# A minibinder on the helical face of a DUF1311 protein

The binder covered a mostly helical surface of a DUF1311 domain-containing protein from Pseudomonadaceae, where exposed nonpolar and aromatic side chains lay among charged ones, beside a loop rich in threonine and serine. The starting design, 75 residues long, met this surface with its second and third helices and its C-terminal loop. All structures and binding effects described here were computed, and none were measured.

Target sequence: MPVVFLLTGMVLPPVALANEAAKNLIISCKKLEGIYEKRDKQQFLAGLTTSTSDALRAGYCRGVLDEFRRTGDFCAQRDWYKQAVHIASYSAYAEELPSVDSLLRQSCES

Starting binder sequence: QNYDFREIVREGASLAGLDDVSEDEIEEIAESWQFVNEEQEASKGVGFSRKELVLHAYGFFDQKYVLGLGPLKPN

Computed backbone of the complex, before any changes:
Amino acid sequence: MPVVFLLTGMVLPPVALANEAAKNLIISCKKLEGIYEKRDKQQFLAGLTTSTSDALRAGYCRGVLDEFRRTGDFCAQRDWYKQAVHIASYSAYAEELPSVDSLLRQSCES
Amino acid sequence: QNYDFREIVREGASLAGLDDVSEDEIEEIAESWQFVNEEQEASKGVGFSRKELVLHAYGFFDQKYVLGLGPLKPN
């Protein structure tokens, strides 16, 4: 009787919060990748098709990666942009996502 | 939540090493970021934390001025 309640309570809140945070990071890194690819092709003019809101969302990916690299464990990947591309490769709508910490650590191995 | 988005944007600019961003630009970005946070609340039921907002602003300034993204379109 109490076992079902405990299992339900343990699963829902932590998984839901982890999935939402991971989804936000993945989406932000997908936006970052799109902006950088556009910058490679259109150079200075890429901003004409990029809103401030899009750039702010993409900025989260950059900010999270910079904070992780400044404060985290050793990361074998020297190119933060390759880390961003790795994170961007995940589907933001998968039923289960790695935690933000796992995404960041895994991006160090790519 | 009732953040001072201008202060958040200033903090992000400072973290990016920028000390000469005009008040007009700070206000424009703060208005855009307030809009983004409101859209987050509407779609997800909860907005960004203040730390997350500062990281967004930092990353924006790093991209715009360090990368040289150029003039952006209006929201």

Every substitution was in the binder, and each design was compared with its parent, the best design up to that point.

## The C-terminal loop and the adjoining helix

L72A came out behind the starting design in the prediction. This loop leucine had rested against target G47, T50 and T52. The variant could not be placed reliably, but alanine probably offered too little surface to replace that packing.

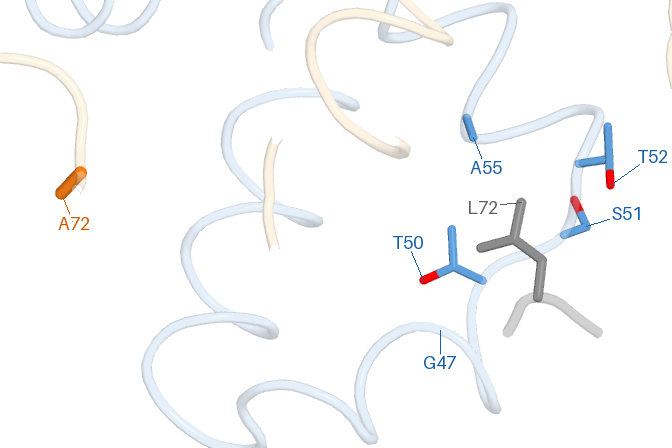
L72A overlaid on the parent's pose near target G47, T50 and T52, with the old side chain gray, the new one orange and target residues blue. In every panel, a dashed line is a polar contact in that particular model; the discussion ignores those that don't recur across predictions.

With K73I, predicted binding was weaker. Binder K73 had lain along target T49, T50 and S51, forming backbone hydrogen bonds with G47 and T50. Such bonds do not require lysine, and no dependable pose emerged for the variant, so the cause remained unclear.

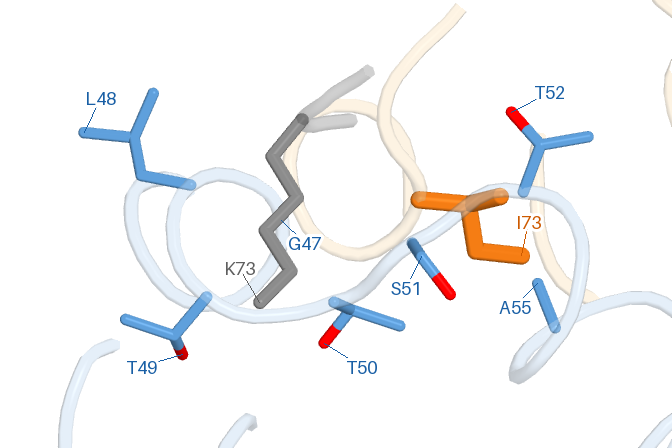
K73I superimposed on the parent's pose, beside the target stretch from G47 to T52.

L67D/G70N was predicted to diminish binding. In the parent, L67 on helix 3 contacted target Y36, while G70 in the loop only grazed target F44. The new arrangement was uncertain. A carboxylate would be a poor replacement for leucine against an aromatic ring, although losing glycine's flexibility could also have mattered.

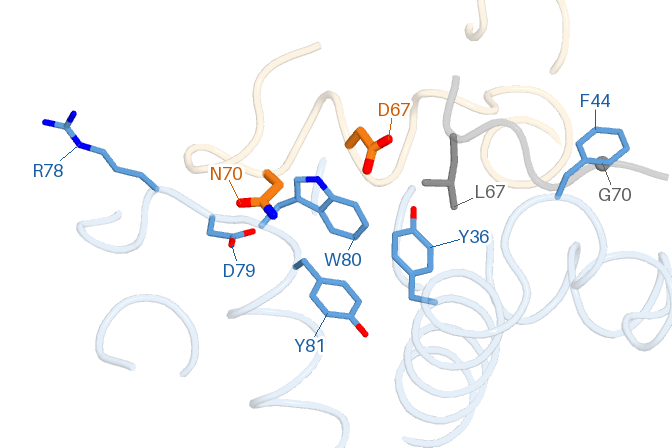
L67D/G70N laid onto the parent's pose, with target Y36, F44 and W80.

The L55F/A57R design, altered within helix 3, fell behind in the prediction. Binder L55 had sat against target Y60 and G63, and A57 had hardly reached target L56. A glycine lets helices approach closely, so phenylalanine may have crowded that spot, but without a trustworthy pose the added arginine was just as plausible a cause.

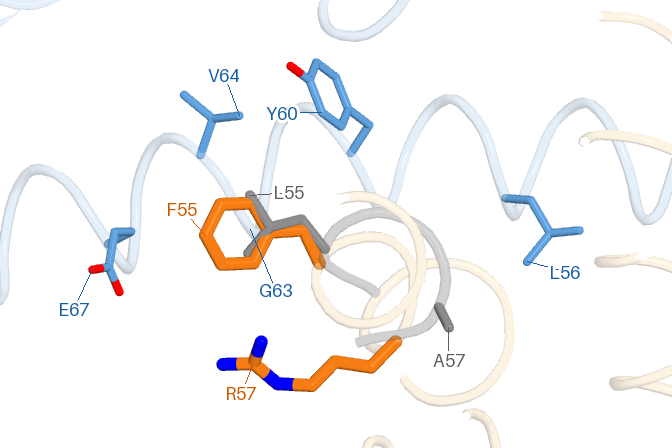
L55F/A57R with target L56, Y60 and G63.

For D62S/L72R, the prediction was weaker binding. Serine removed the charge behind binder D62's salt bridge to target R62, and arginine put a charge where L72 had packed against the target loop. Either could have hurt, and the model gave no clear placement to distinguish them.

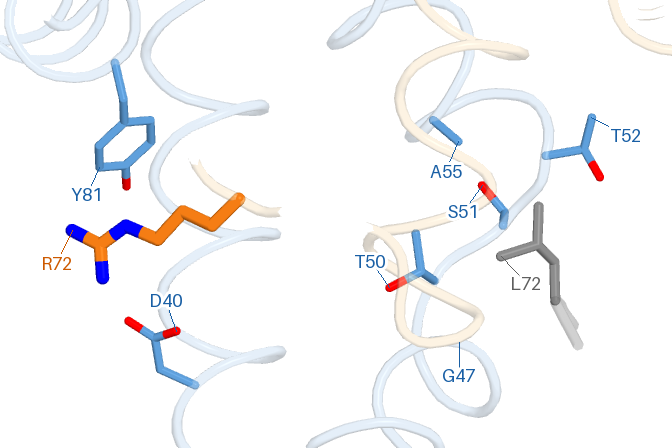
L72R overlaid on the parent's pose, near target G47, T50 and T52.

## Helix 3 and the surface around target L56

F60Q was predicted to diminish binding. The binder's ring had reached from helix 3 to cover target T52, A55 and L56. The variant's position was unresolved, but a polar amide was likely a poor match for this largely nonpolar patch.

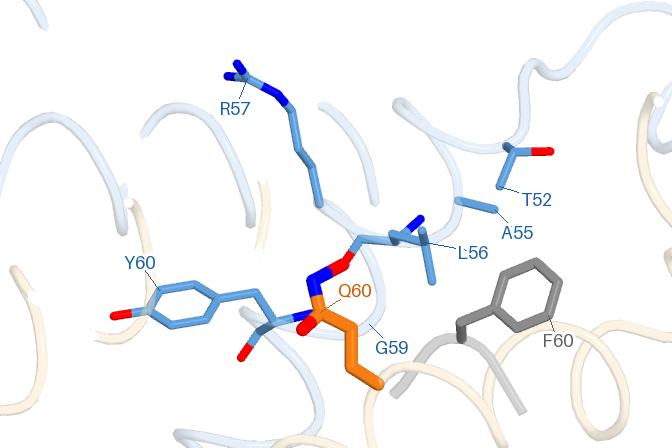
F60Q facing target T52, A55 and L56.

Q63L came out ahead in the prediction and became the parent. On helix 3, glutamine had contacted target L32, Y36 and A58 and hydrogen-bonded to the backbone of A55. Leucine kept only the packing with L32 and A58. Matching these nonpolar neighbors was apparently worth more than the hydrogen bond, perhaps because an amide pays to shed its water.

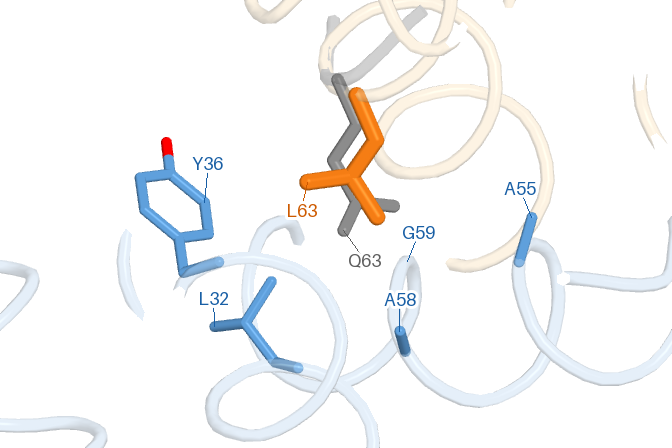
Q63L among target L32, Y36, A55 and A58.

With A57W/L63Y, predicted binding was much weaker than for the new parent. Binder W57 packed against target L56, and Y63 spread over target L32, I35, Y36, A58 and G59. Meanwhile, binder W33 lost target L56, D62 lost its packing with target R62, and G68 lost a backbone hydrogen bond to target R39. One or both bulky rings may have gained contact by displacing their neighbors.

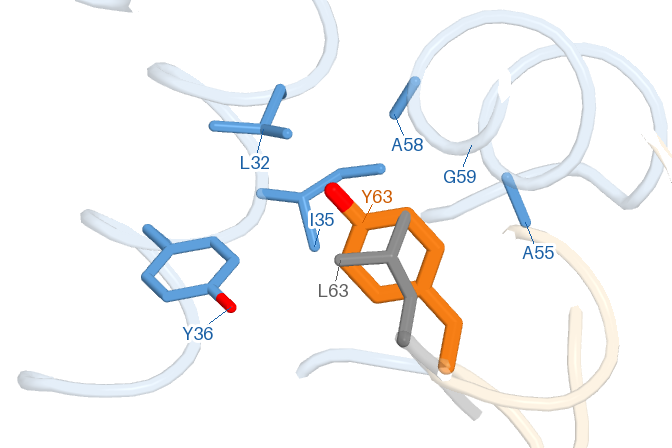
L63Y surrounded by target L32, I35, Y36, A58 and G59.

I29R, on helix 2, finished behind the parent in the prediction. Isoleucine had leaned on target L56, whereas arginine merely brushed target T52. Binder F60 also lost T52, and N75 lost its hydrogen bond to target S53. Gains elsewhere, including binder K51 against target E67, seemingly could not offset the reduced nonpolar cover.

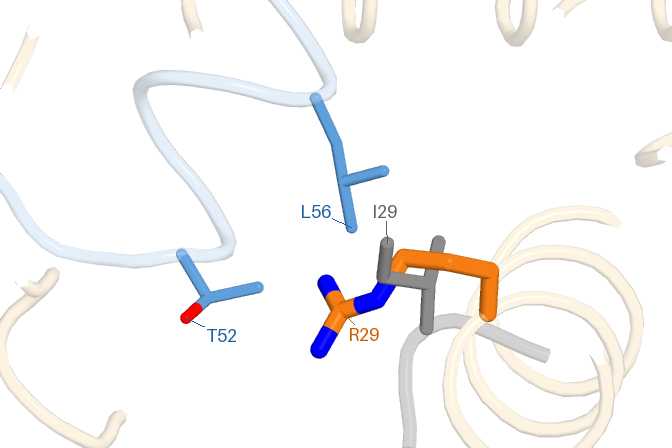
I29R beside target T52 and L56.

F60S/L72Y was predicted to diminish binding sharply, and no reliable complex emerged. Both substitutions struck packing residues, with F60 over target T52, A55 and L56 and L72 against the target loop. A small polar serine probably left the first patch uncovered, though the tyrosine's share of the loss was unknown.

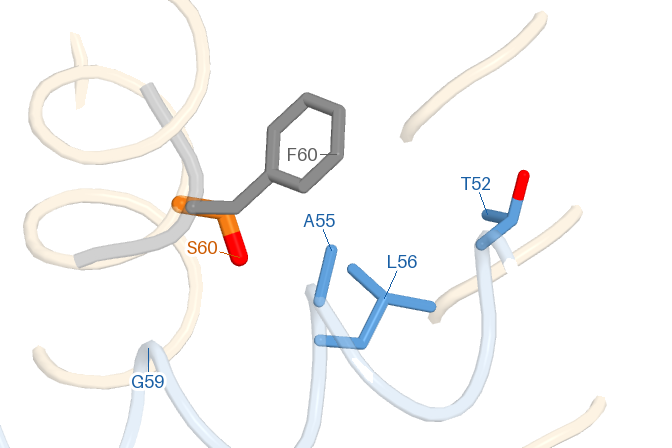
F60S opposite target T52, A55 and L56.

## Helix 2 and the C-terminal loop

K44A/K73F came out far ahead in the prediction, and both substitutions were carried forward. On helix 2, alanine still touched target E20 but gave up lysine's salt bridge. In the loop, F73 left lysine's contacts along target G47 to S51 and settled against I35 and A55.

The surrounding interface shifted too. Binder L63 and L67 gained target R62 as D62 stopped packing against it, L69 replaced L67 on target Y36, and F60 lost target T52. A new hydrophobic anchor for the loop was a plausible explanation, but neither substitution was tested alone.

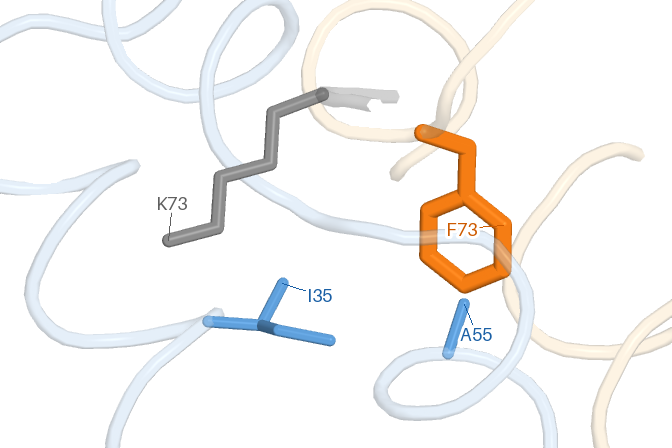
K73F near target I35 and A55, with the old binder laid onto the new pose.

Predicted binding was far weaker for I29V/L72Q. Binder V29 packed against target L56, which isoleucine had only skimmed in this parent. L72 now lay against target I35, K38 and R39, and glutamine lost K38 while keeping the others and a backbone hydrogen bond to target T50. These modest changes hardly explained so large a drop, although an amide may have suited I35 and the nearby aliphatic stems poorly.

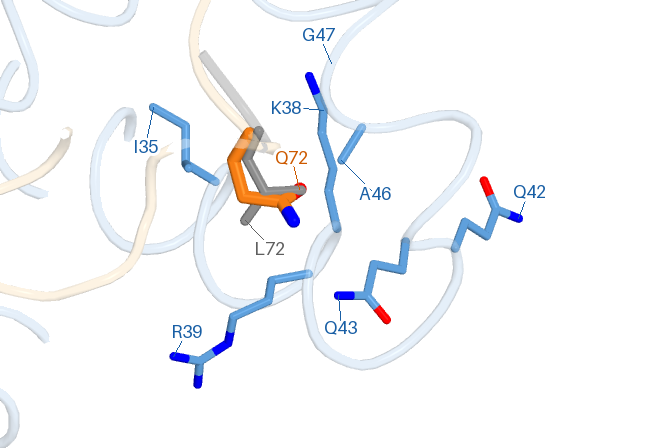
L72Q alongside target I35, K38 and R39.

W33L/F35E was predicted to boost binding, and this design became the parent. On helix 2, leucine preserved tryptophan's contact with target L56, and binder H56 on helix 3 gained that same partner. Binder F35 had made no consistent contact, and E35 only just reached target S53. A smaller residue at 33 may have eased packing, or glutamate may have suited an exposed position better.

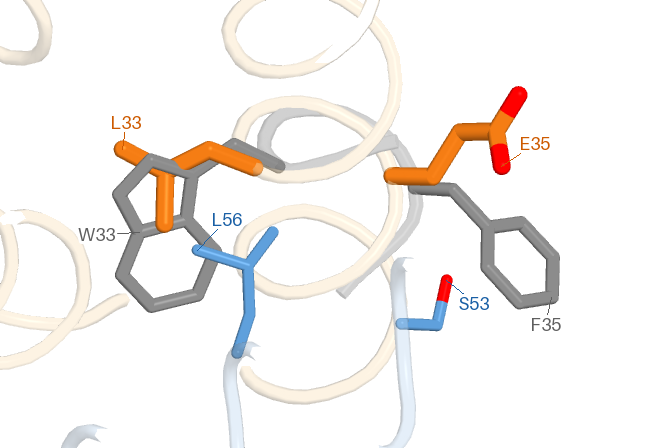
W33L/F35E with target S53 and L56.

I29V/P74F left predicted binding essentially unchanged, so the parent stayed. Valine met target L56 just as isoleucine did, which hinted that L72Q had driven the earlier loss. Binder F74 exchanged proline's packing along target T50, S51 and T52 for a backbone hydrogen bond with T50. Elsewhere, binder F60 and L69 gained target T52 and I35, respectively, while P71 lost target F44.

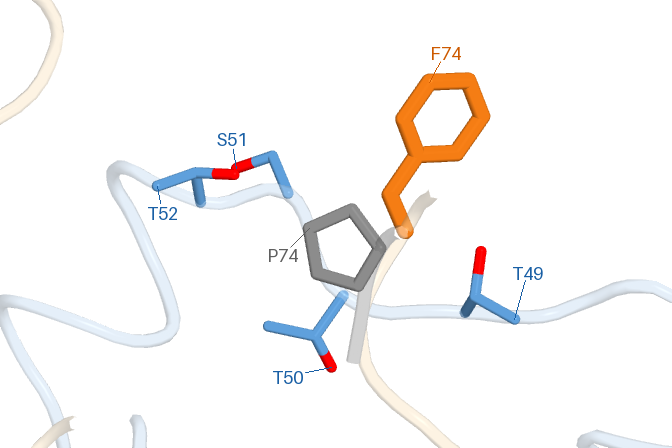
P74F along target T49, T50, S51 and T52.

## The center and rim of the interface

E52W/L63Q came out behind in the prediction. Binder W52 lay against target Y60 and V64 but lacked glutamate's hydrogen bond to Y60. Q63 hydrogen-bonded to target Y36 and contacted R62 and W80, abandoning L32 and A58. Among other shifts, binder L55 lost target Y60 and F48 lost target N24. The result agreed with the earlier preference for leucine at 63, though W52 may have contributed.

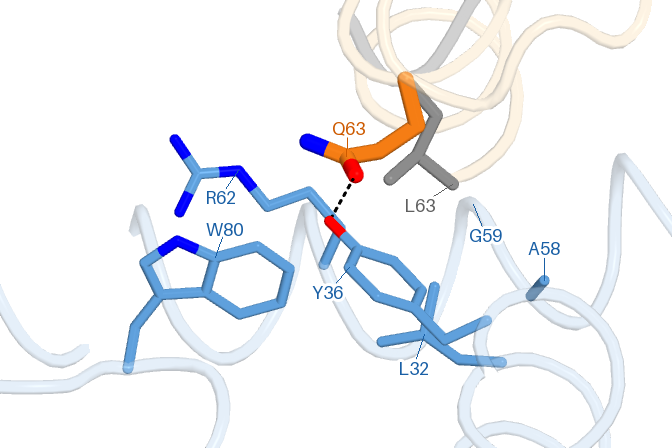
L63Q among target L32, Y36, A58, R62 and W80.

The L72F/F73I design was about level with the parent in the prediction and was not kept. Binder F72 retained only target K38 and R39, and I73 only A55. Binder L69 picked up target I35, possibly compensating, while P71 lost target F44. Isoleucine at 73 had trailed lysine in the starting design, so its effect seemed to depend on its surroundings.

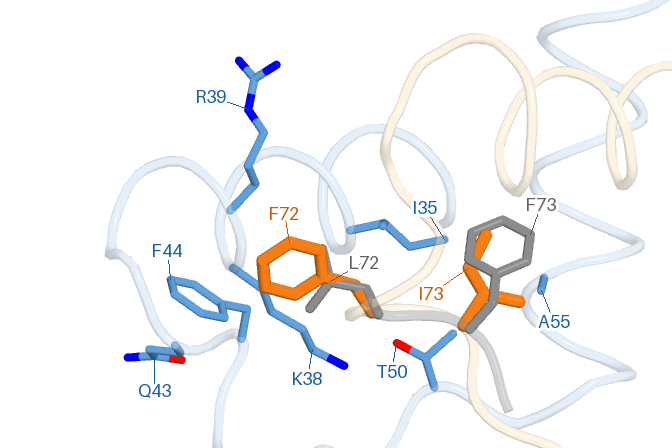
L72F/F73I near target I35, K38, R39 and A55.

S32H/F60M made no appreciable difference to predicted binding, and the parent was retained. Histidine on helix 2 touched target T52 as serine had, and methionine preserved the packing against target A55 and L56. Set beside the glutamine and serine variants, this suggested that position 60 needed nonpolar bulk more than an aromatic ring.

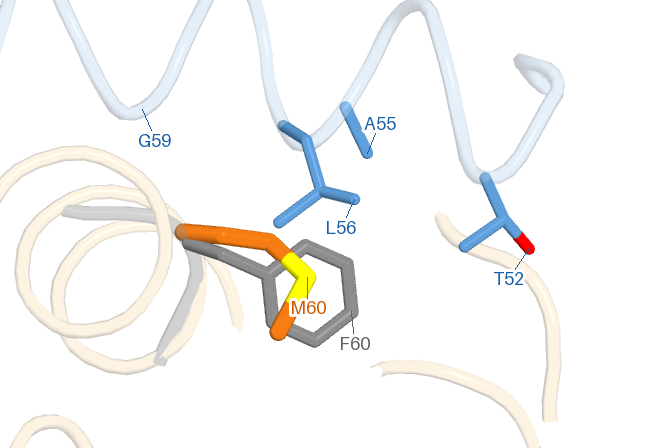
F60M facing target T52, A55 and L56.

With S43N/P74L, predicted binding stayed about the same, and neither substitution was adopted. Binder S43 had scarcely touched target E20, and asparagine found no steady partner. Like phenylalanine before it, L74 traded proline's packing for a backbone hydrogen bond with target T50, while binder P71 lost target F44. Both substituted positions appeared tolerant.

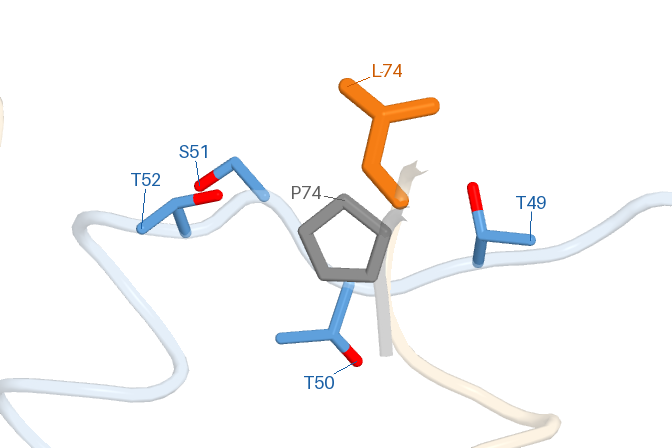
P74L beside target T49, T50, S51 and T52.

## What this surface wants from a binder

The best design carried W33L/F35E/K44A/Q63L/K73F and came out far ahead of the start in the prediction, with a confidently modelled interface.

Final binder sequence: QNYDFREIVREGASLAGLDDVSEDEIEEIAESLQEVNEEQEASAGVGFSRKELVLHAYGFFDLKYVLGLGPLFPN

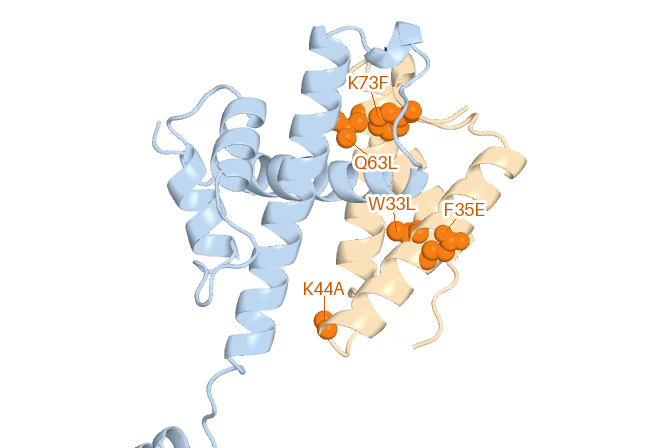
The whole final complex, with the target pale blue, the binder pale orange and side chains that differ from the start as orange spheres.

The predictions favored a nonpolar center with well-fitted side chains. That meant leucine at binder position 63 against target L32 and A58, phenylalanine or methionine at 60 over target A55 and L56, and aliphatic residues at 29 and 33 around the same L56. In the binder's loop, they favored a large hydrophobic residue at 72 against target I35, K38, R39 and F44. Phenylalanine at 73, which arrived together with alanine at 44, covered target I35 and A55.

Polar contacts bordered this center in the best design. Binder E39, K51 and D62 formed salt bridges with target R57, E67 and R62, and binder Q40, E52 and Y58 hydrogen-bonded to target N24, Y60 and D66, respectively, though none was tested alone. Binder positions 32, 43 and 74 accepted the alternatives tried.

The predictions disfavored arginine at 29, glutamine at 60 or 63, and alanine at 72. Paired substitutions also argued, less directly, against polar or charged residues at 67 and 72 and against extra bulk at 55, 57 and 63.